The nanobody studied here covers an acidic surface of YfcL, a protein from Paraglaciecola, where a helix bearing exposed aromatic side chains lies beside a loop and a further helical stretch. Nothing described here has been made or tested in a laboratory: all structures and binding effects are predictions.

Target sequence: MTITTIVEHAETYFSDVVDKGSDQQLFIAGYLHGHFSLVLATVAQQNMQSVEQFKAVLLASLENAFAKQELELQDQIETKTLVDQLFSLESVLA

Starting nanobody: QVQLVESGGGSVQAGGSLRLSCVASGDTFSIKAMGWFRQAPGKEREGVAALYRGLGLTYYADSVKGRFTVSLDNAKNTVYLQMNSLKPEDTALYYCAAGRRYGSPGRYEGAMDYWGQGTQVTVSA

Structure prediction before any mutation:
């Protein structure tokens, strides 16, 4: 799986949530999308090629925000679950 | 150390409009979310609308979608609730609230740290 494939998969999901998602899904996806976009700028600047590195930087960005108590605890859990789903081979191949 | 002061409540006939204001003062830089809640006599307090600063997202309860609009004037640290097409069922004490963290629609009341005193809205048939 490549970074390009993950980005395409994630952007498709974000678009689907805007069109058909519940209010809860829209909030979680919107929160994650902000971090996703920030990390993509780093990926491009550093010419990053590793999916594992990309996921690690994304999770670090989220954990930094969580450490500052930016987001309610159960919403933090849902956000990390969505990250795992977006990077899952099952989700990409489906 | 944030104070919230609501205004704009009152009485109106069904079909009318009101605009509520909530001015925030104190350490307002720390606020991530602002919202409106209401409590009708004999009912539990319920969320009406939320605005998530920095995320470009708003939330509305199903009962007010298309009729109410929440907005923020950052320069004045003021959140507004424009209420159109009011119904007798909208009669309640309306509270402004603000929180230092984001909370999703199912959790945002618990994420609110600061509460206003409430302003009464009464909609007559």
């Amino acid at each position: 799986m490549t970074i390009t494939t993950i980005v395409e998969h994630a952007e498709t999901y974000f678009s689907d949530v805007v069109d058909k998602g519940s209010d809860q899904q829209l909030f979680i996806a919107g929160y994650l999308h902000g971090h996703f976009s920030l990390v993509l700028a780093t990926v491009a600047q550093q010419n990053m090629q590793s999916v594992e590195q990309f996921k690690a930087v994304l999770l670090a960005s989220l954990e930094n925000a969580f450490a500052k108590q930016e987001l309610e605890l159960q919403d933090q859990i849902e956000t990390k679950t969505l990250v795992d789903q977006l990077f899952s081979l099952e989700s990409v191949l489906a | 150390q944030v104070q919230l002061v609501e205004s704009g409540g009152g009485s109106v006939q069904a079909g009318g409009s009101l605009r509520l204001s909530c001015v925030a003062s104190g350490d307002t830089f720390s606020i991530k979310a602002m919202g409106w809640f209401r409590q009708a006599p004999g009912k539990e307090r319920e969320g009406v609308a939320a605005l998530y600063r920095g995320l470009g997202l708003t939330y509305y309860a199903d009962s007010v979608k298309g009729r109410f609009t929440v907005s923020l004037d950052n320069a004045k640290n003021t959140v507004y609730l424009q209420m159109n097409s009011l119904k007798p069922e909208d009669t309640a004490l309306y509270y402004c609230a603000a929180g230092r963290r984001y909370g999703s629609p199912g959790r945002y009341e618990g994420a609110m740290d600061y509460w206003g005193q409430g302003t009464q809205v009464t909609v007559s048939a």

Residues are numbered sequentially along each chain, not by an antibody scheme. The target's Phe27 and Tyr31 form the aromatic patch, while its Asp23, Glu70, Glu72, Asp75 and Glu78 supply negative charge. The binder meets the aromatics with CDR2 and CDR3, and pairs Lys32, Lys65 and Arg107 with the acids. Each candidate is built on the baseline, the best design so far, and compared with it.

Gly106Arg, in the binder's CDR3, gives a predicted gain. Glycine only grazes the target's Gln24, whereas arginine packs against it, makes a backbone hydrogen bond to it and forms a salt bridge with Glu78. The binder's neighboring Pro105 also gains contact with Gln24. A long, positive side chain plausibly suits this acidic edge, and Arg106 enters the baseline.

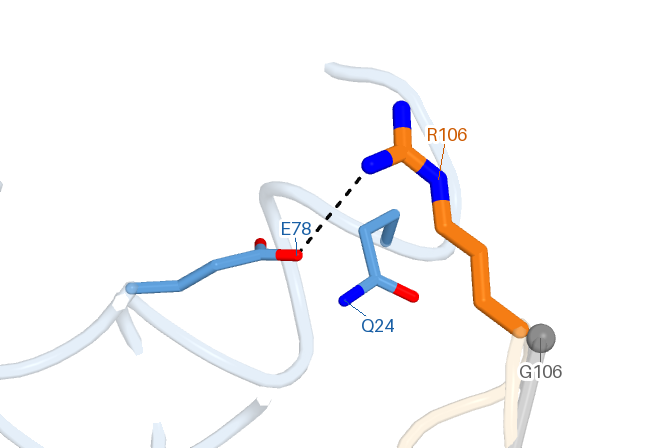
Gly106Arg beside the target's Gln24 and Glu78, with the old side chain in gray, the new in orange and target residues in blue. These views use one predicted model apiece and draw its polar contacts as dashes; the text goes by what most predictions agree on, which may be fewer bonds.

Combining Tyr102Phe, Gly103Ser and Arg107Lys in CDR3 makes predicted affinity much lower, and no reliable binding mode emerges. In the baseline, Tyr102 packs against the target's Phe27, Tyr31 and Glu70, Gly103 skims Phe27 and Asp75, and Arg107 forms salt bridges with Glu72, Asp75 and Glu78. Serine may crowd the loop, or lysine may span the acids less well, but the effects cannot be separated.

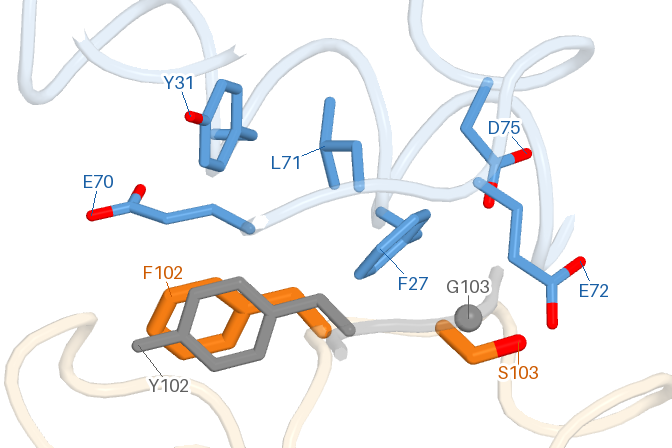
Tyr102Phe and Gly103Ser with the target's Phe27, Tyr31, Glu70, Leu71, Glu72 and Asp75.

Arg101Tyr with Arg106Leu is strongly disfavored by the calculation, leaving the binder's placement uncertain. Arg101 normally rests against the target's Gln69 and Glu70, and Arg106 pairs with Glu78. Both substitutions remove positive charge facing an acidic surface, a likely cost.

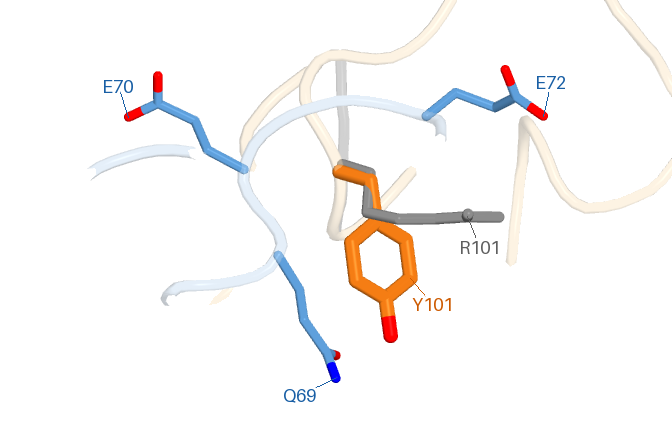
Arg101Tyr, overlaid on the baseline pose, near the target's Gln69, Glu70 and Glu72.

Pairing Arg101Tyr with Leu55Lys, in CDR2, produces a large predicted loss and no dependable complex. Lysine puts a charge where leucine lay against the target's Tyr31 ring. Arg101Tyr is shared with the previous candidate, which makes it suspect, though it is not tested alone.

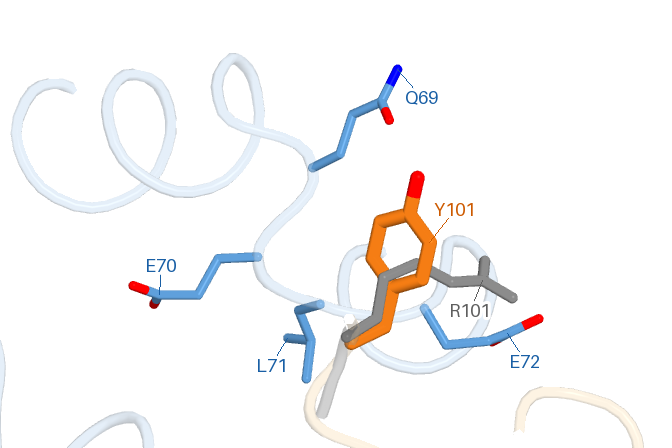
Arg101Tyr, superimposed on the baseline pose, with the target's Gln69, Glu70, Leu71 and Glu72.

The candidate carrying Lys32Arg in CDR1 and Pro105Arg in CDR3 ranks far worse and cannot be placed with confidence. The first substitution preserves the charge that pairs with the target's Glu70. The second replaces a compact ring nestled against Asp23, Gln24 and Phe27 with a long, flexible chain. Extra positive charge, it seems, does not help just anywhere.

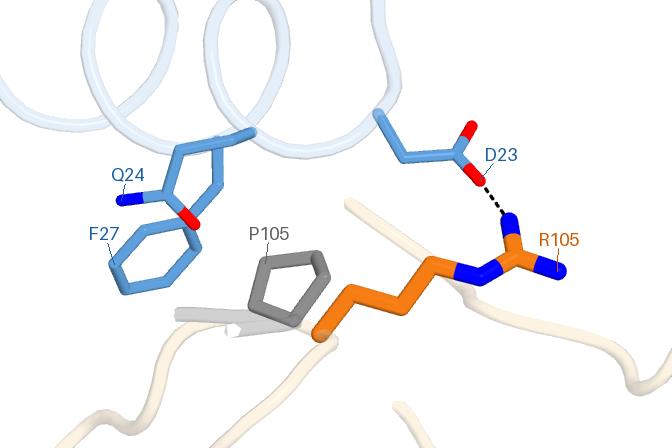
Pro105Arg beside the target's Asp23, Gln24 and Phe27.

Tyr52Phe alone, in CDR2, brings a large predicted loss. Tyrosine packs against the target's Phe27, but the phenylalanine holds no consistent contact, and the binder's Tyr59 meets Phe27 instead. Binder Lys32, Leu57 and Tyr102 also lose their contacts with Glu70, Gly30 and Tyr31, respectively. In this background, removing the hydroxyl appears to shift how the binder sits.

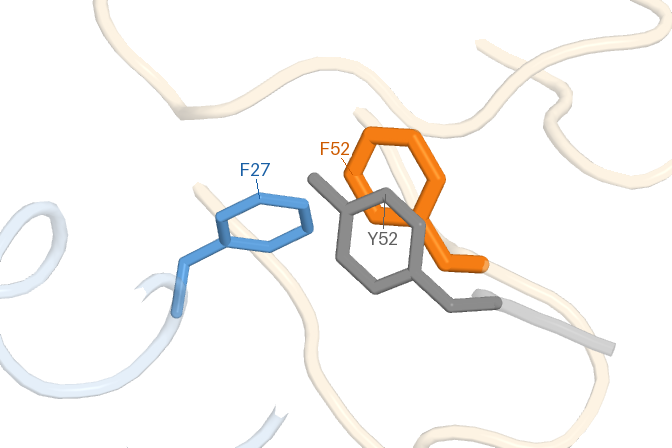
Tyr52Phe and the target's Phe27.

With Pro105Leu, predicted affinity is far lower and the binding mode is unresolved. Leucine is hydrophobic too, so that property is evidently not enough against the target's Asp23, Gln24 and Phe27. Proline's compact shape or its restraint on the CDR3 backbone may be what matters.

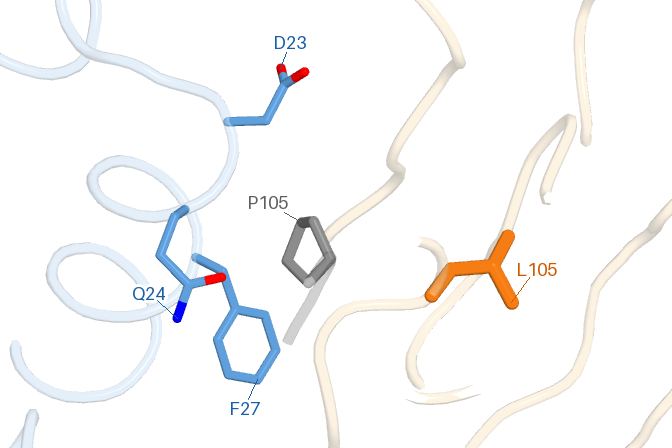
Pro105Leu, laid over the baseline pose, with the target's Asp23, Gln24 and Phe27.

Tyr102Leu leaves predicted affinity about the same. Leucine gives up packing against the target's Glu70 but still contacts Phe27 and Tyr31, and the backbone-to-backbone hydrogen bonds with Glu70 and Glu72 persist. Elsewhere, the binder's Leu57 trades Gly30 for Leu26, and its Lys32 salt bridge disappears. An aromatic ring thus seems optional at position 102. The baseline is unchanged.

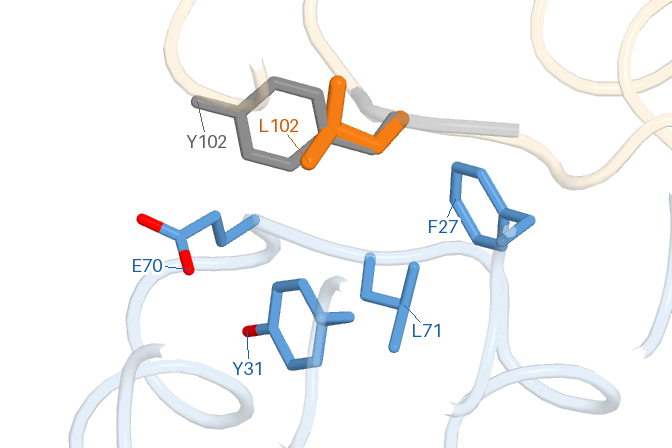
Tyr102Leu among the target's Phe27, Tyr31, Glu70 and Leu71.

Gly110Ser, in CDR3, is roughly neutral in the calculation and is not kept. Neither residue makes lasting contact with the target. The salt bridge from binder Lys32 to Glu70 again vanishes without evident cost, suggesting that it contributes little.

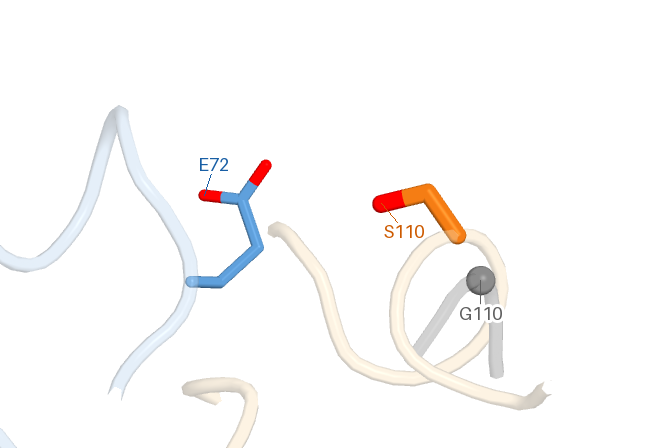
Gly110Ser and the target's Glu72.

Together, Tyr52Phe and Arg101Lys rank worse. Phe52 now stays against the target's Phe27, but Lys101 keeps only Gln69, losing arginine's packing against Glu70. The binder's Arg107 stops packing against Glu72 as Ala111 begins to, and the Lys32 salt bridge is lost. Arginine may fit this target loop better than lysine, although the accompanying substitution clouds the comparison.

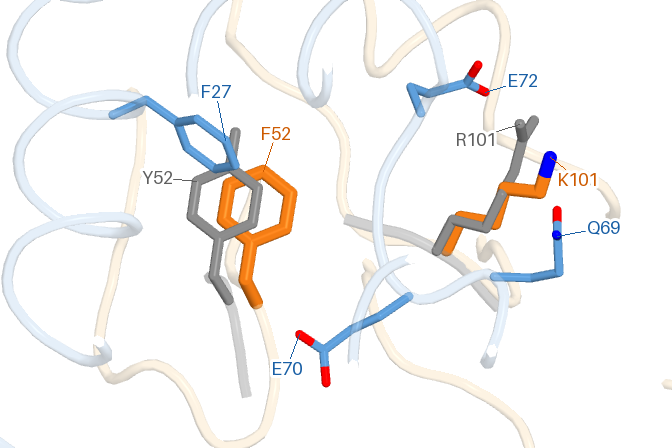
Arg101Lys and Tyr52Phe with the target's Phe27, Gln69, Glu70 and Glu72.

The calculation heavily disfavors Ser104Phe and finds no trustworthy pose. Serine, in CDR3, hydrogen-bonds to the target's Gln24 and Asp75 while fitting against Phe27. Phenylalanine lacks the hydroxyl and is probably too bulky for this polar niche.

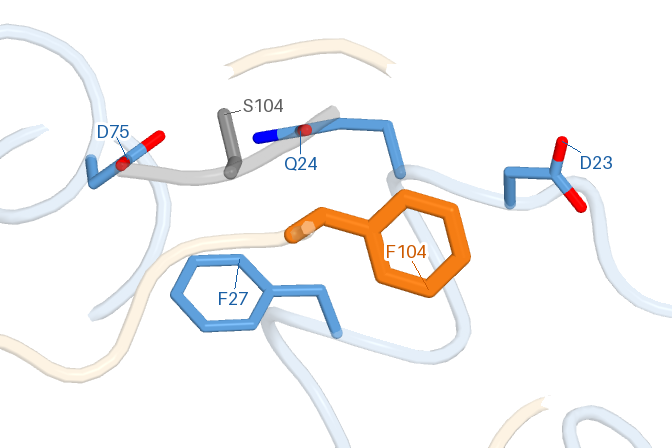
Ser104Phe amid the target's Asp23, Gln24, Phe27 and Asp75.

A large predicted loss follows from Arg106Pro with Arg107Ser, and the complex becomes ill defined. The arginines pair with the target's Glu72, Asp75 and Glu78 between them, and neither replacement can form a salt bridge. Proline also lacks a backbone NH and may distort the loop.

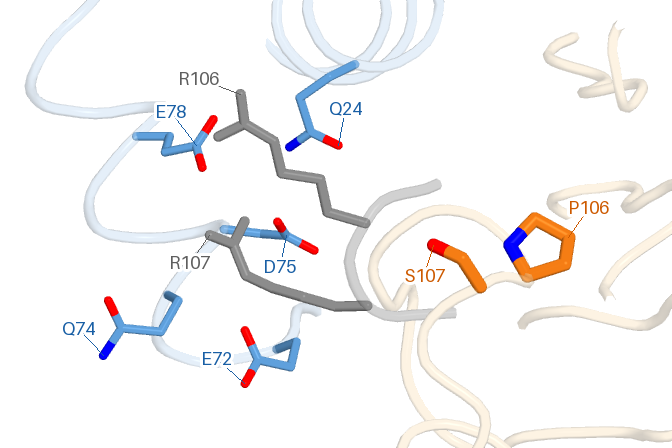
Arg107Ser and Arg106Pro, overlaid on the baseline pose, with the target's Gln24, Glu72, Gln74, Asp75 and Glu78.

Pro105Thr ranks far worse, again without a convincing pose. Threonine is close to proline in size, so bulk alone is unlikely to explain the results here. Proline's ring may hold the loop in the shape that meets the target's Asp23, Gln24 and Phe27.

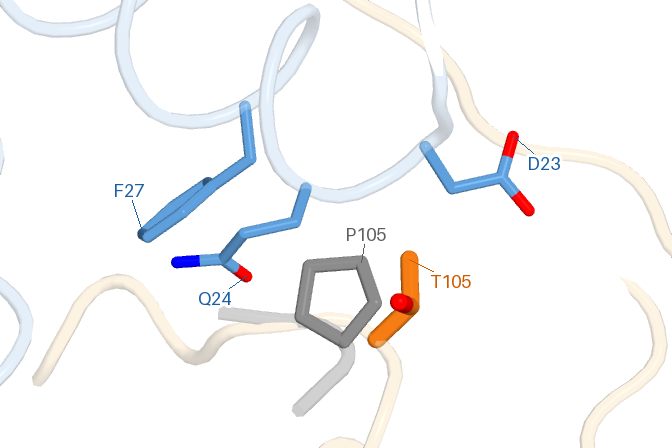
Pro105Thr next to the target's Asp23, Gln24 and Phe27.

When Tyr102Leu is combined with Arg106Lys, predicted affinity is higher. Leu102 keeps the aromatic packing and backbone hydrogen bonds, while Lys106 retains both interactions with the target's Gln24 but loses the Glu78 salt bridge. The binder's Leu57 leaves Phe27 and Gly30 for Leu26, and Lys32 releases Glu70. These contacts do not explain the gain. Since Tyr102Leu alone was neutral, lysine or the pairing is presumably responsible, and both substitutions join the baseline.

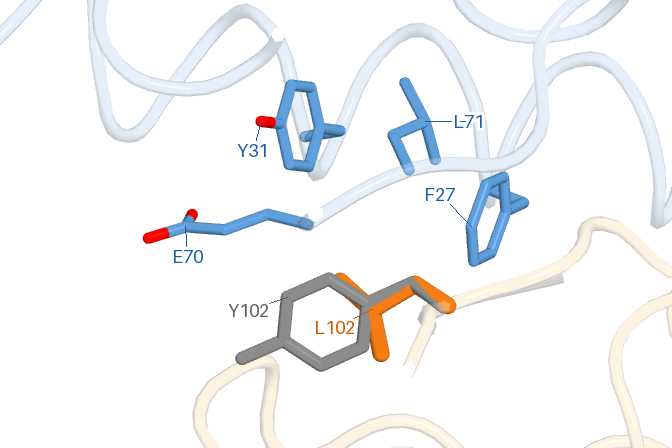
Tyr102Leu with the target's Phe27, Tyr31, Glu70 and Leu71.

Leu57Glu, Pro105Thr and Lys106Asn together are strongly disfavored, with no secure placement on the target. Glutamate puts a negative charge where leucine packed against the target's Leu26, and asparagine shortens and neutralizes the side chain lying along Gln24. Pro105Thr was very costly by itself on the earlier baseline and could account for the result.

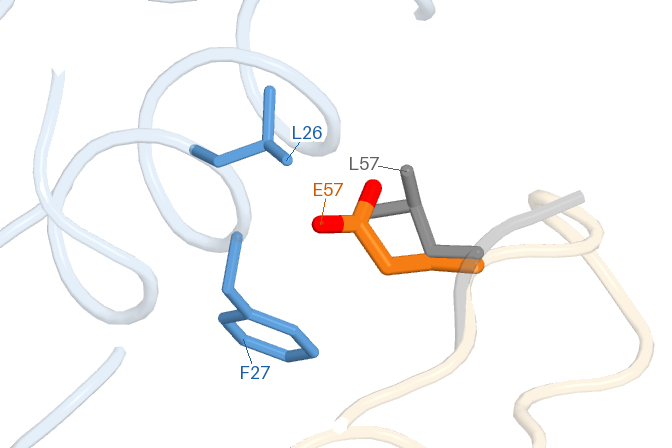
Leu57Glu, superimposed on the baseline pose, near the target's Leu26 and Phe27.

For Leu102His, Ser104Tyr and Arg107His in combination, the predicted loss is large and the pose unreliable. Histidine is more polar than the leucine facing the target's Phe27 and Tyr31, and tyrosine brings bulk to serine's niche. His107, shorter and mostly uncharged, is a poor stand-in for the arginine paired with Asp75 and Glu78. Any of these could contribute.

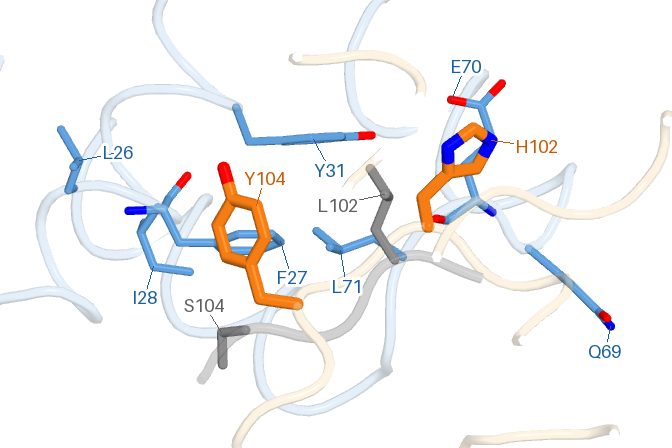
Ser104Tyr and Leu102His, laid over the baseline pose, with the target's Leu26, Phe27, Ile28, Tyr31, Gln69, Glu70 and Leu71.

Phe29Ser and Ala33Gln in CDR1, together with Tyr52Phe, yield a predicted gain and are all retained. Neither CDR1 position contacts the target consistently before or after, and Phe52 packs against the target's Phe27 as tyrosine did, so the contacts offer no explanation. Given the earlier losses with Tyr52Phe, its effect may depend on the surrounding residues, and no single substitution can take the credit.

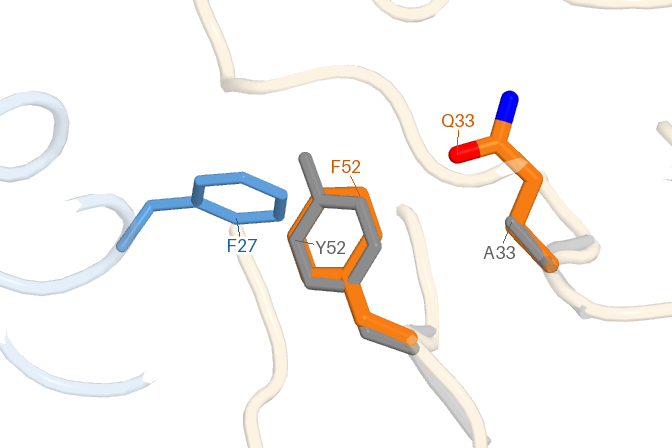
Tyr52Phe and Ala33Gln with the target's Phe27.

This candidate is the best overall. It differs from the starting nanobody by Phe29Ser, Ala33Gln, Tyr52Phe, Tyr102Leu and Gly106Lys, ranks far better than it, and has a confidently predicted interface.

Final nanobody: QVQLVESGGGSVQAGGSLRLSCVASGDTSSIKQMGWFRQAPGKEREGVAALFRGLGLTYYADSVKGRFTVSLDNAKNTVYLQMNSLKPEDTALYYCAAGRRLGSPKRYEGAMDYWGQGTQVTVSA

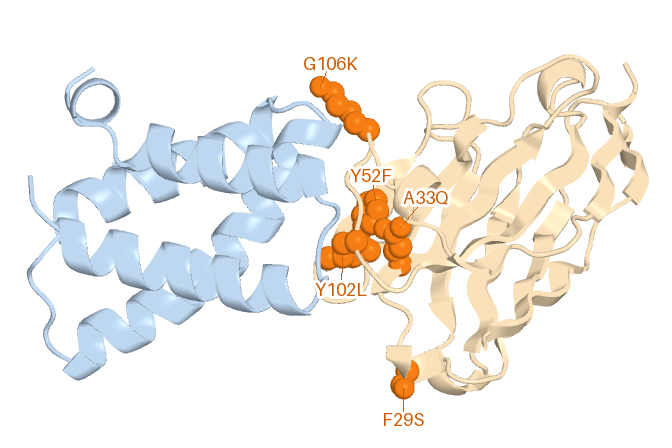
The final complex, with the target in pale blue, the binder in pale orange and side chains that differ from the start as orange spheres.

The predictions favor a binder that covers the target's Leu26, Phe27 and Tyr31 with hydrophobic side chains: an aromatic ring at 52, leucines at 55 and 57, and leucine or tyrosine at 102, whose backbone bonds to Glu70 and Glu72. At the center of CDR3 they favor a small hydrogen-bonding serine at 104 and proline at 105, the positions where single substitutions most clearly disrupt the modelled complex. Around these they favor long, positive side chains: arginine at 101 beside Glu70, lysine or arginine at 106 along Gln24, and arginine at 107 against Asp75 and Glu78. The binder's Tyr59 and Lys65, never varied, meet Asp23, while the Lys32 salt bridge appears dispensable. The calculations argue against bulk at 104 and against replacing Pro105. Less certainly, because the evidence comes from combined substitutions, they also argue against charging the CDR2 leucines or stripping positive charge from CDR3.